# Designing a minibinder against a HEAT repeat protein

The target is a HEAT repeat protein from Actinomycetes, or possibly one domain of it. Its binding site is mostly helical, with nonpolar side chains lying among charged and polar ones.

Target sequence: MGAASSAKVLATGSAWRLTGRAAAGRRLVDAVNQGSENEQTIAAIFLVKAGDRAVPLIHEGLTAYEPSPTLVEILGSIGTDTARLELQRVASNGSPDLAQAAQRALRTLDEIDRSQS

The binder has 63 residues, forming two helices, a connecting loop and an arginine-rich tail.

Starting binder: DAADAFLRRIRRRFKRLLREIRESGFPPRIVRALRDFLAKNFDEFERHVRRRLRRRRRRRRRR

Structure prediction before any mutation:
């Protein structure tokens, strides 16, 4: 049942927020790469909210088999200097789909920086 | 822009998720608790993204 799997990912995200245990954070990243639409949605919410704490785990997930471009979009939504550095790496070294997503995210961050100057 | 498109996609999917929970057959008390907790987390996410996208009305000149 979709509600049960959603509750599980929600519990995982809450556990990661409370404990900082890397295993819980890795499960959220796995949910983005391999999960259902609902699981991806919940995981993305927690990863964006975590900010810089999520970036090393996202980096790890981008090296996985068949990484999701959604991880790149999450980095763009985090929007910190740390996330930008990872986006630059992906734009330079990622597969075409990942690099394209990273370039779009970087363009958005550049627009925000320009509007703030 | 890409961040705004991502926010819209996540919002659409989130609304679908809430609908599925409402139709899940779980006891109403459990449905309400899940919905409230998810909504709180989504609101925090949305504020985070929108704060980053908020246009600044700064007239700060370096010259």
């Amino acid at each position: 049942m979709g509600a049960a799997s959603s509750a599980k990912v929600l519990a995982t995200g809450s556990a990661w927020r409370l404990t900082g245990r890397a295993a819980a954070g890795r499960r959220l990243v796995d949910a983005v790469n391999q999960g259902s639409e609902n699981e991806q949605t919940i995981a993305a919410i927690f990863l964006v909210k975590a900010g810089d704490r999520a970036v090393p785990l996202i980096h790890e997930g981008l090296t996985a088999y068949e990484p999701s471009p959604t991880l790149v979009e999450i980095l763009g939504s985090i929007g910190t200097d740390t996330a930008r550095l990872e986006l630059q790496r992906v734009a330079s070294n990622g597969s075409p789909d990942l690099a394209q997503a990273a370039q779009r995210a970087l363009r958005t961050l550049d627009e925000i920086d320009r509007s703030q100057s | 822009d890409a961040a705004d498109a991502f926010l819209r996609r996540i919002r659409r999917r989130f609304k679908r998720l809430l609908r599925e929970i409402r139709e899940s057959g779980f006891p109403p008390r459990i449905v309400r608790a899940l919905r409230d907790f998810l909504a709180k987390n989504f609101d925090e996410f949305e504020r985070h993204v929108r704060r980053r996208l908020r246009r600044r009305r700064r007239r700060r000149r370096r010259r």

All structures and binding outcomes here are computed, not measured. Each design is made from, and compared with, the best one so far, called the working design. Mutations always refer to the binder.

## The middle and edges of the interface

What is the predicted effect of F42L on binding? Strongly negative. Phe42, in the binder's second helix, rests against target Ile45, and with leucine there the complex has no reliable pose. Leucine is also nonpolar, so the ring's size and flat shape probably matter.

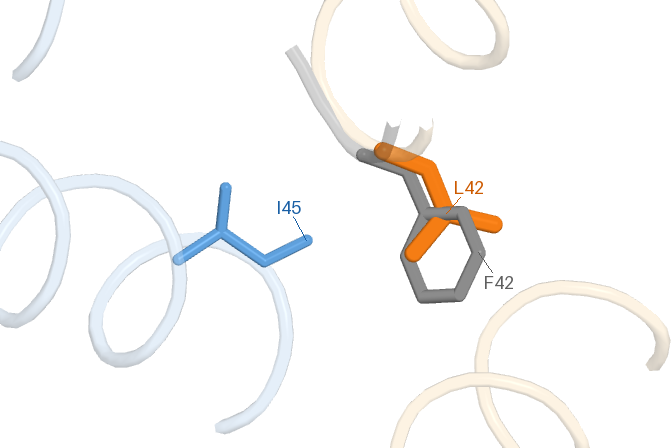
F42L beside target Ile45, with the old side chain in gray, the new one in orange and target residues in blue. Each close-up shows one of several predicted models, with close polar atoms joined by dashes; the text follows the consensus of the predictions, so the two can differ.

Is I21M predicted to weaken or strengthen the binder's grip? It weakens it greatly. Ile21, late in the first helix, meets target Ala3. Methionine leaves the binder without a convincing placement, perhaps because a long, flexible chain fits less snugly than a compact, branched one.

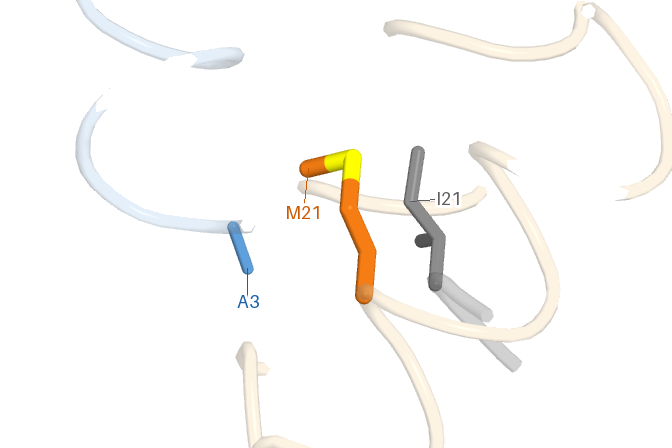
I21M beside target Ala3.

Would A3M be expected to bind better or worse than the working design? Better. Binder Ala3, at the start of the first helix, only grazes target Thr108, whereas methionine lies against both Thr108 and Ile112. Its length apparently reaches nonpolar surface that alanine leaves uncovered. A3M joins the working design.

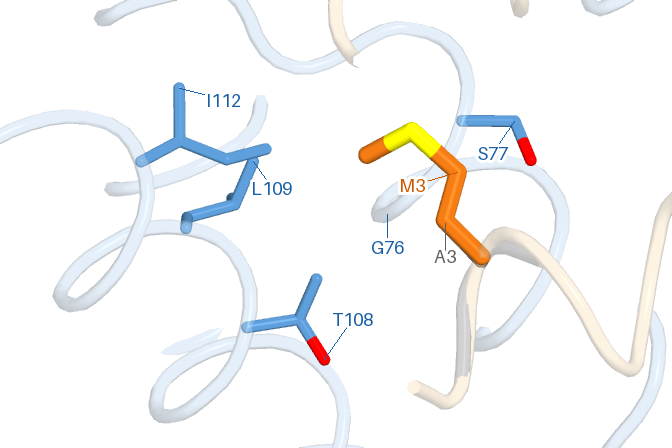
A3M with target Gly76, Ser77, Thr108, Leu109 and Ile112.

Would L17I be a step backward? No, it is a predicted step forward, and it is kept. Leu17, in the first helix, contacts target Asn38 and Ile42; isoleucine retains these and adds Thr41. Binder Ile10 also gains contact with Thr41, and binder Arg13 a salt bridge to target Glu37. Branching nearer the backbone may seat this helix more closely.

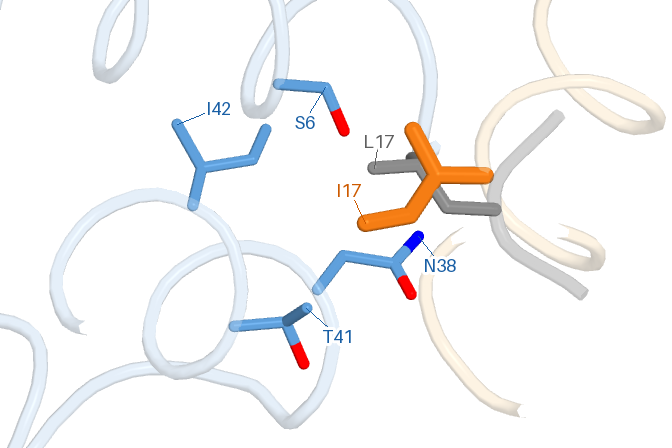
L17I with target Ser6, Asn38, Thr41 and Ile42.

## Along the second helix and around it

What does F6S/F45H do to predicted binding? It harms it severely, and no dependable pose remains. In the first helix, Phe6 covers target Glu73 and Ser77; in the second, Phe45 covers target Ile45, Val48 and Lys49. Both replacements are smaller and more polar, which probably costs buried surface, but their effects cannot be separated.

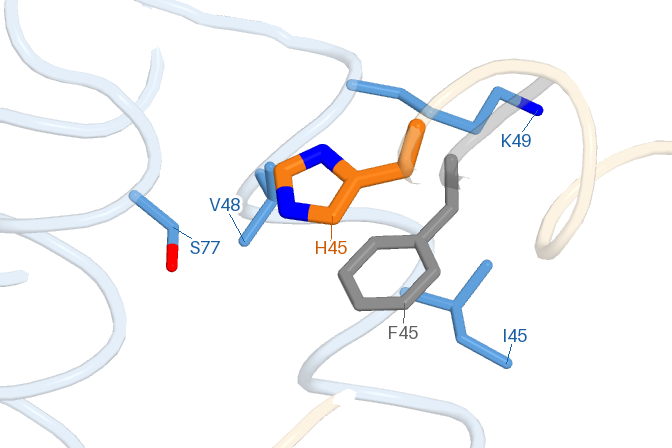
F45H laid onto the earlier design's pose, with target Ile45, Val48, Lys49 and Ser77.

Does L34I loosen or tighten the modelled grip? It loosens it. Leu34, in the second helix, sits against target Ala7, while isoleucine merely brushes Ala7 and Leu10. The swap that helps at position 17 hurts here, suggesting that local shape counts as well as hydrophobicity.

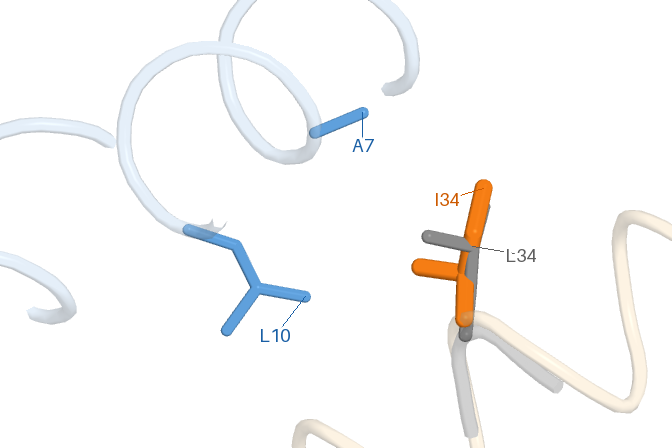
L34I with target Ala7 and Leu10.

Is H48Q predicted to bind better or worse? About the same, so histidine stays. This second-helix residue leans on target Val48, and glutamine leans on target Lys49 instead. One contact seems to compensate for the other.

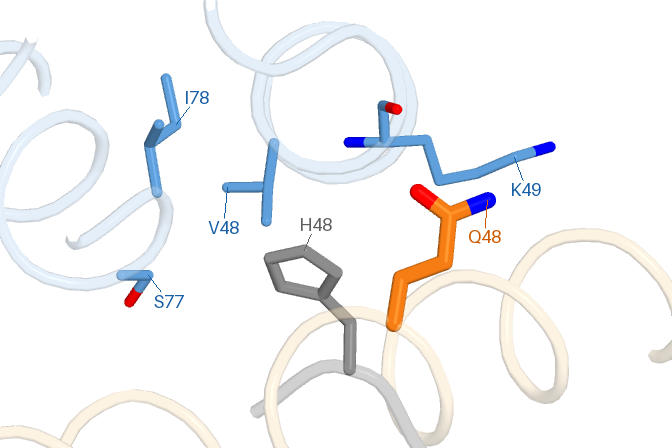
H48Q with target Val48, Lys49, Ser77 and Ile78.

Would S24H set the binder back? Yes, predicted binding is far worse. Ser24, in the connecting loop, hardly reaches target Ala3, yet histidine leaves the pose uncertain. So faint a contact does not explain the loss; the ring may crowd the target or disturb the turn.

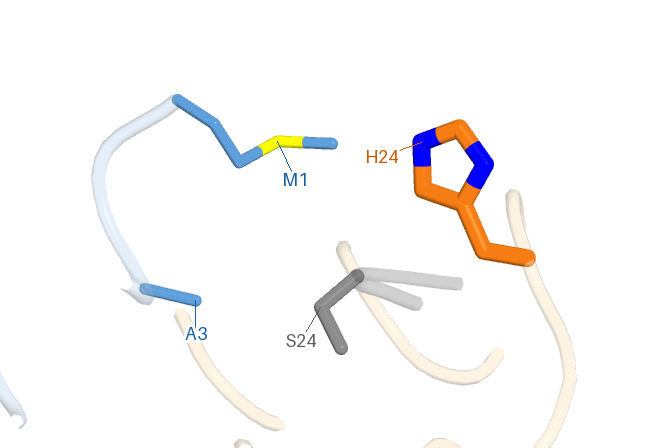
S24H laid onto the earlier design's pose, with target Met1 and Ala3.

What is the computed effect of E23M/L38Q? Sharply negative, with no trustworthy pose. Glu23, in the first helix, has no lasting target contact, while Leu38, in the second, nestles against target Leu10 and Ile42. A polar amide in that greasy patch is the likelier culprit, though neither mutation is tested alone.

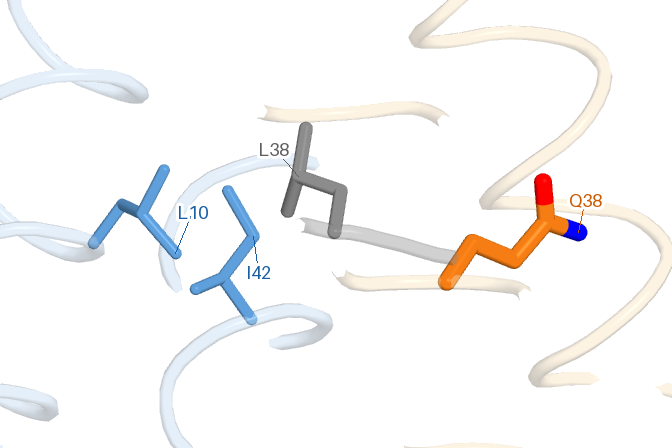
L38Q with target Leu10 and Ile42.

Does R52K weaken or strengthen the predicted hold? Neither, and it is not adopted. Arg52, late in the second helix, hydrogen-bonds to the backbone of target Ile78 and Gly79. Lysine only skims Ile78, and binder Phe14 loses contact with target Ile45. These interactions seem dispensable, at least with the positive charge retained.

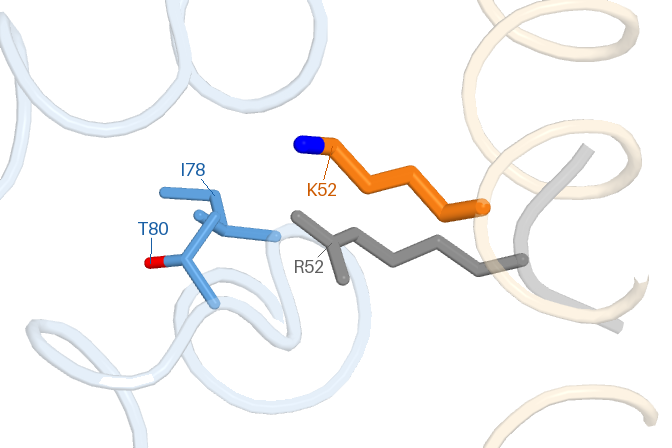
R52K with target Ile78 and Thr80, the old binder laid onto the new pose.

Should we expect E44L to bind better or worse than the working design? Much worse. From the second helix, Glu44 forms salt bridges with target Arg17 and Lys49. Leucine cannot pair with either and makes only glancing contact with Lys49, which suggests that this basic patch needs a negative partner.

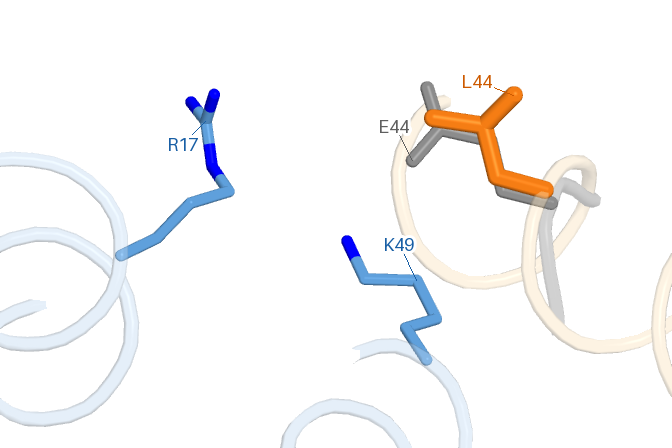
E44L with target Arg17 and Lys49.

Would N41S/E44K be a step backward? Yes, a large one in the prediction, which no longer settles on a pose. Binder Asn41 touches target Phe46 and hydrogen-bonds to Lys49, and serine may be too short to do so. Lysine at 44 brings positive charge toward target Arg17 and Lys49. Repulsion would fit the E44L result, but either mutation could contribute.

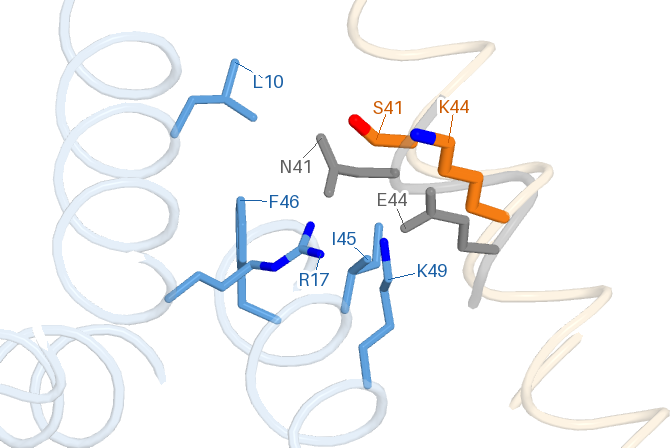
N41S/E44K with target Leu10, Arg17, Ile45, Phe46 and Lys49.

## The N-terminus and first helix

How does D1S affect predicted binding? Favorably, and it enters the working design. The binder's first residue contacts target Thr108 as either aspartate or serine, while binder Met3 now also reaches target Ser77. In the starting complex Asp1 lies near target Glu111, so removing its charge may ease a repulsion.

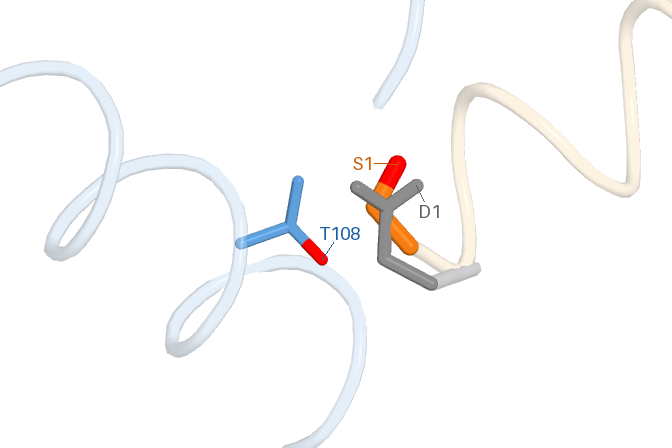
D1S beside target Thr108.

Is I10S expected to weaken or strengthen the grip? It weakens it considerably. Binder Ile10 fits against target Thr41 and Ile45, but serine scarcely reaches Thr41. Although binder Glu20 gains contact with target Gly2, binder Phe6, Arg13 and Leu38 lose their links to target Ile74, Gln40 and Ile42, respectively. Isoleucine's bulk appears to steady both helices on the target.

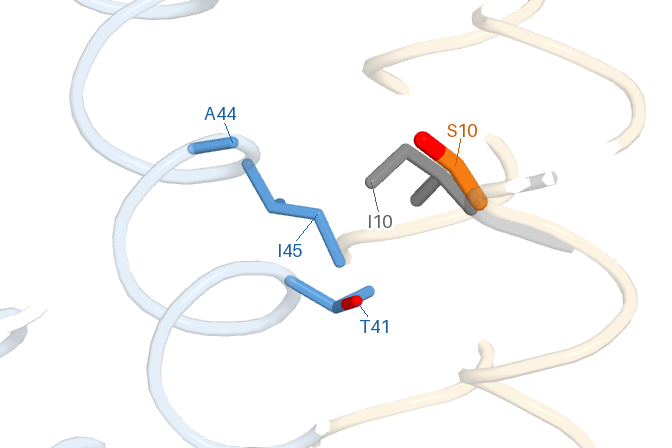
I10S with target Thr41, Ala44 and Ile45.

Would R13K bind better or worse in the model? Far worse, with no clear pose. Binder Arg13 lies along target Glu37 and Thr41, forming a salt bridge to Glu37 and a hydrogen bond to Gln40. Lysine preserves the charge, so arginine's reach and its broad, hydrogen-bonding tip are probably what count.

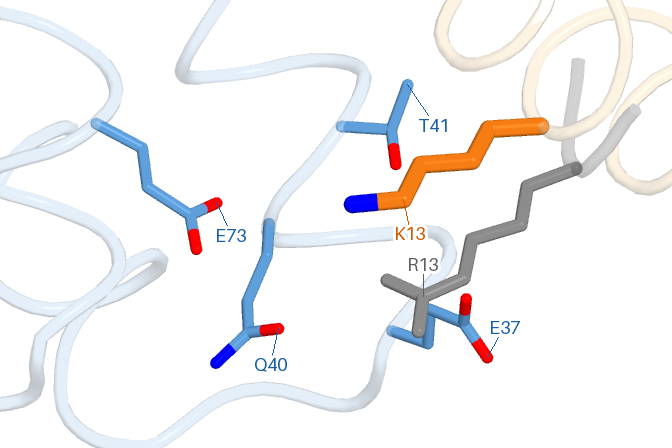
R13K with target Glu37, Gln40, Thr41 and Glu73.

## The tail, connecting loop and second helix

Would R59E cost the binder ground? No, predicted binding stands about still, and the working design is unchanged. Neither residue at this tail position keeps contact with the target, which is presumably why reversing the charge matters so little.

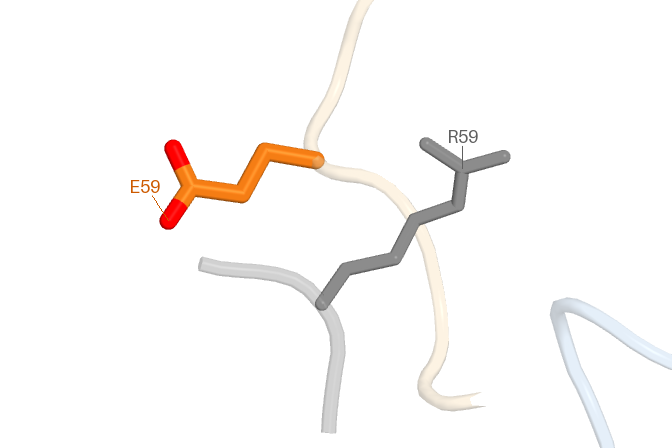
R59E with the old binder laid onto the new pose and no target residue close enough to draw.

What is the predicted effect of F26W? Neutral, so phenylalanine remains. Phe26, in the connecting loop, rests on target Ala3, and tryptophan extends to Ala4 as well. This edge seems to have room for a larger ring without rewarding it.

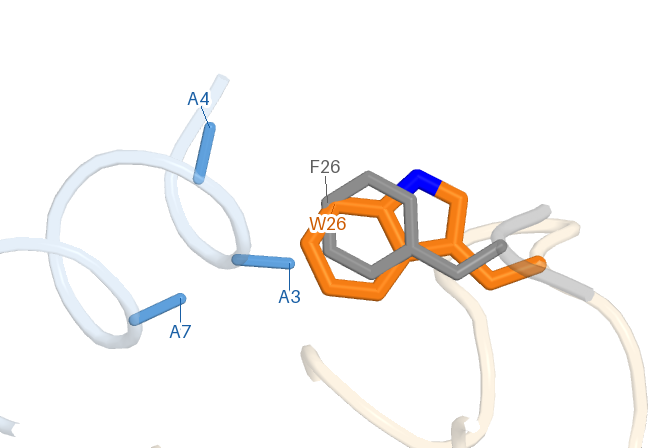
F26W with target Ala3, Ala4 and Ala7.

Does V49R weaken or strengthen the computed grip? It weakens it. Val49, in the second helix, lightly touches target Val48 and Ser77; arginine makes no consistent contact. Binder Arg52 shifts from target Gly79 to the backbone of Val48, and binder Leu53 meets target Ile112, without making up the loss. A long, charged chain may fit this spot poorly.

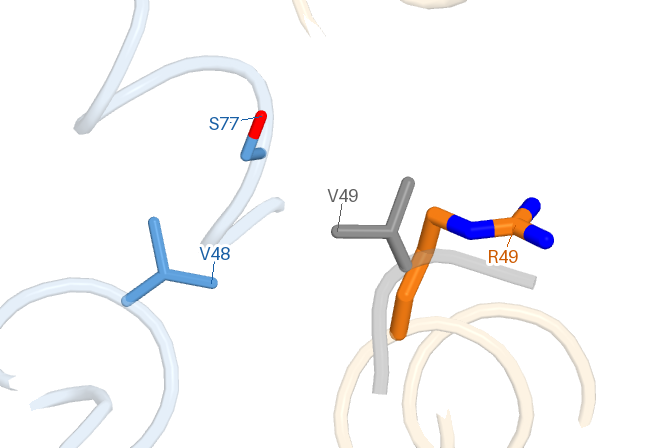
V49R with target Val48 and Ser77.

Is F37A/R47Q predicted to bind better or worse than the working design? Better, and both second-helix mutations are kept. Phe37 contacts target Leu10 and Ser14, while alanine retains only Leu10. Position 47 has no stable target contact before or after. The contacts do not explain the gain, and neither mutation can be credited alone.

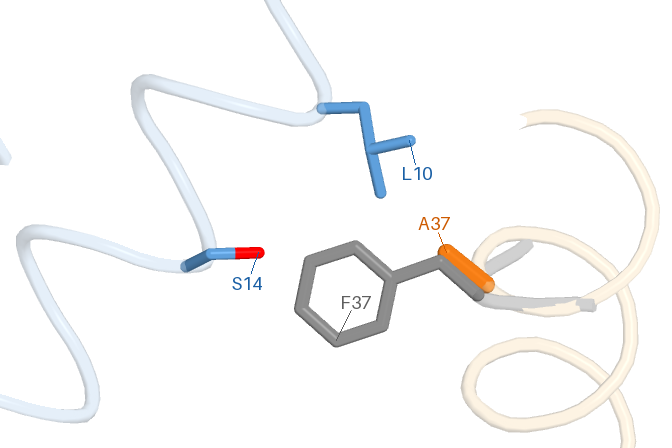
F37A with target Leu10 and Ser14.

## The complete interface

The best design overall combines D1S/A3M/L17I/F37A/R47Q. It is predicted to bind far better than the starting binder, with a confidently modelled interface.

Final binder: SAMDAFLRRIRRRFKRILREIRESGFPPRIVRALRDALAKNFDEFEQHVRRRLRRRRRRRRRR

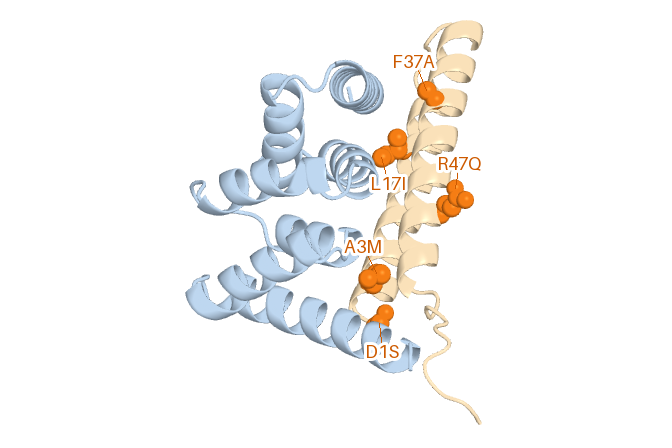
The final complex, with the target in pale blue, the binder in pale orange and side chains that differ from the start as orange spheres.

What does this target want from a binder? The predictions favor well-fitted nonpolar side chains over target Thr41, Ile42 and Ile45: isoleucine at binder positions 10 and 17 and phenylalanine at 42. Phe6, Leu38 and Phe45 also look worth keeping, though each changes only alongside another mutation. Toward the edges, the predictions favor methionine at 3 against target Thr108 and Ile112, isoleucine at 21 against target Ala3, leucine at 34 against target Ala7, and neutral serine at 1.

Around this core, they favor arginine at 13 for target Glu37 and Gln40, and glutamate at 44 for target Arg17 and Lys49, with binder Asn41 supplying a further hydrogen bond. Binder positions 26, 48, 52 and 59 tolerate the replacements tried, and 37 does not need a ring when paired with Gln47.

The predictions argue against shrinking the core side chains or making them polar, removing the charge at 44, and placing bulky polar residues at 24 or 49. They also caution against trusting chemical resemblance, since even lysine for arginine at 13 or isoleucine for leucine at 34 is predicted to weaken binding.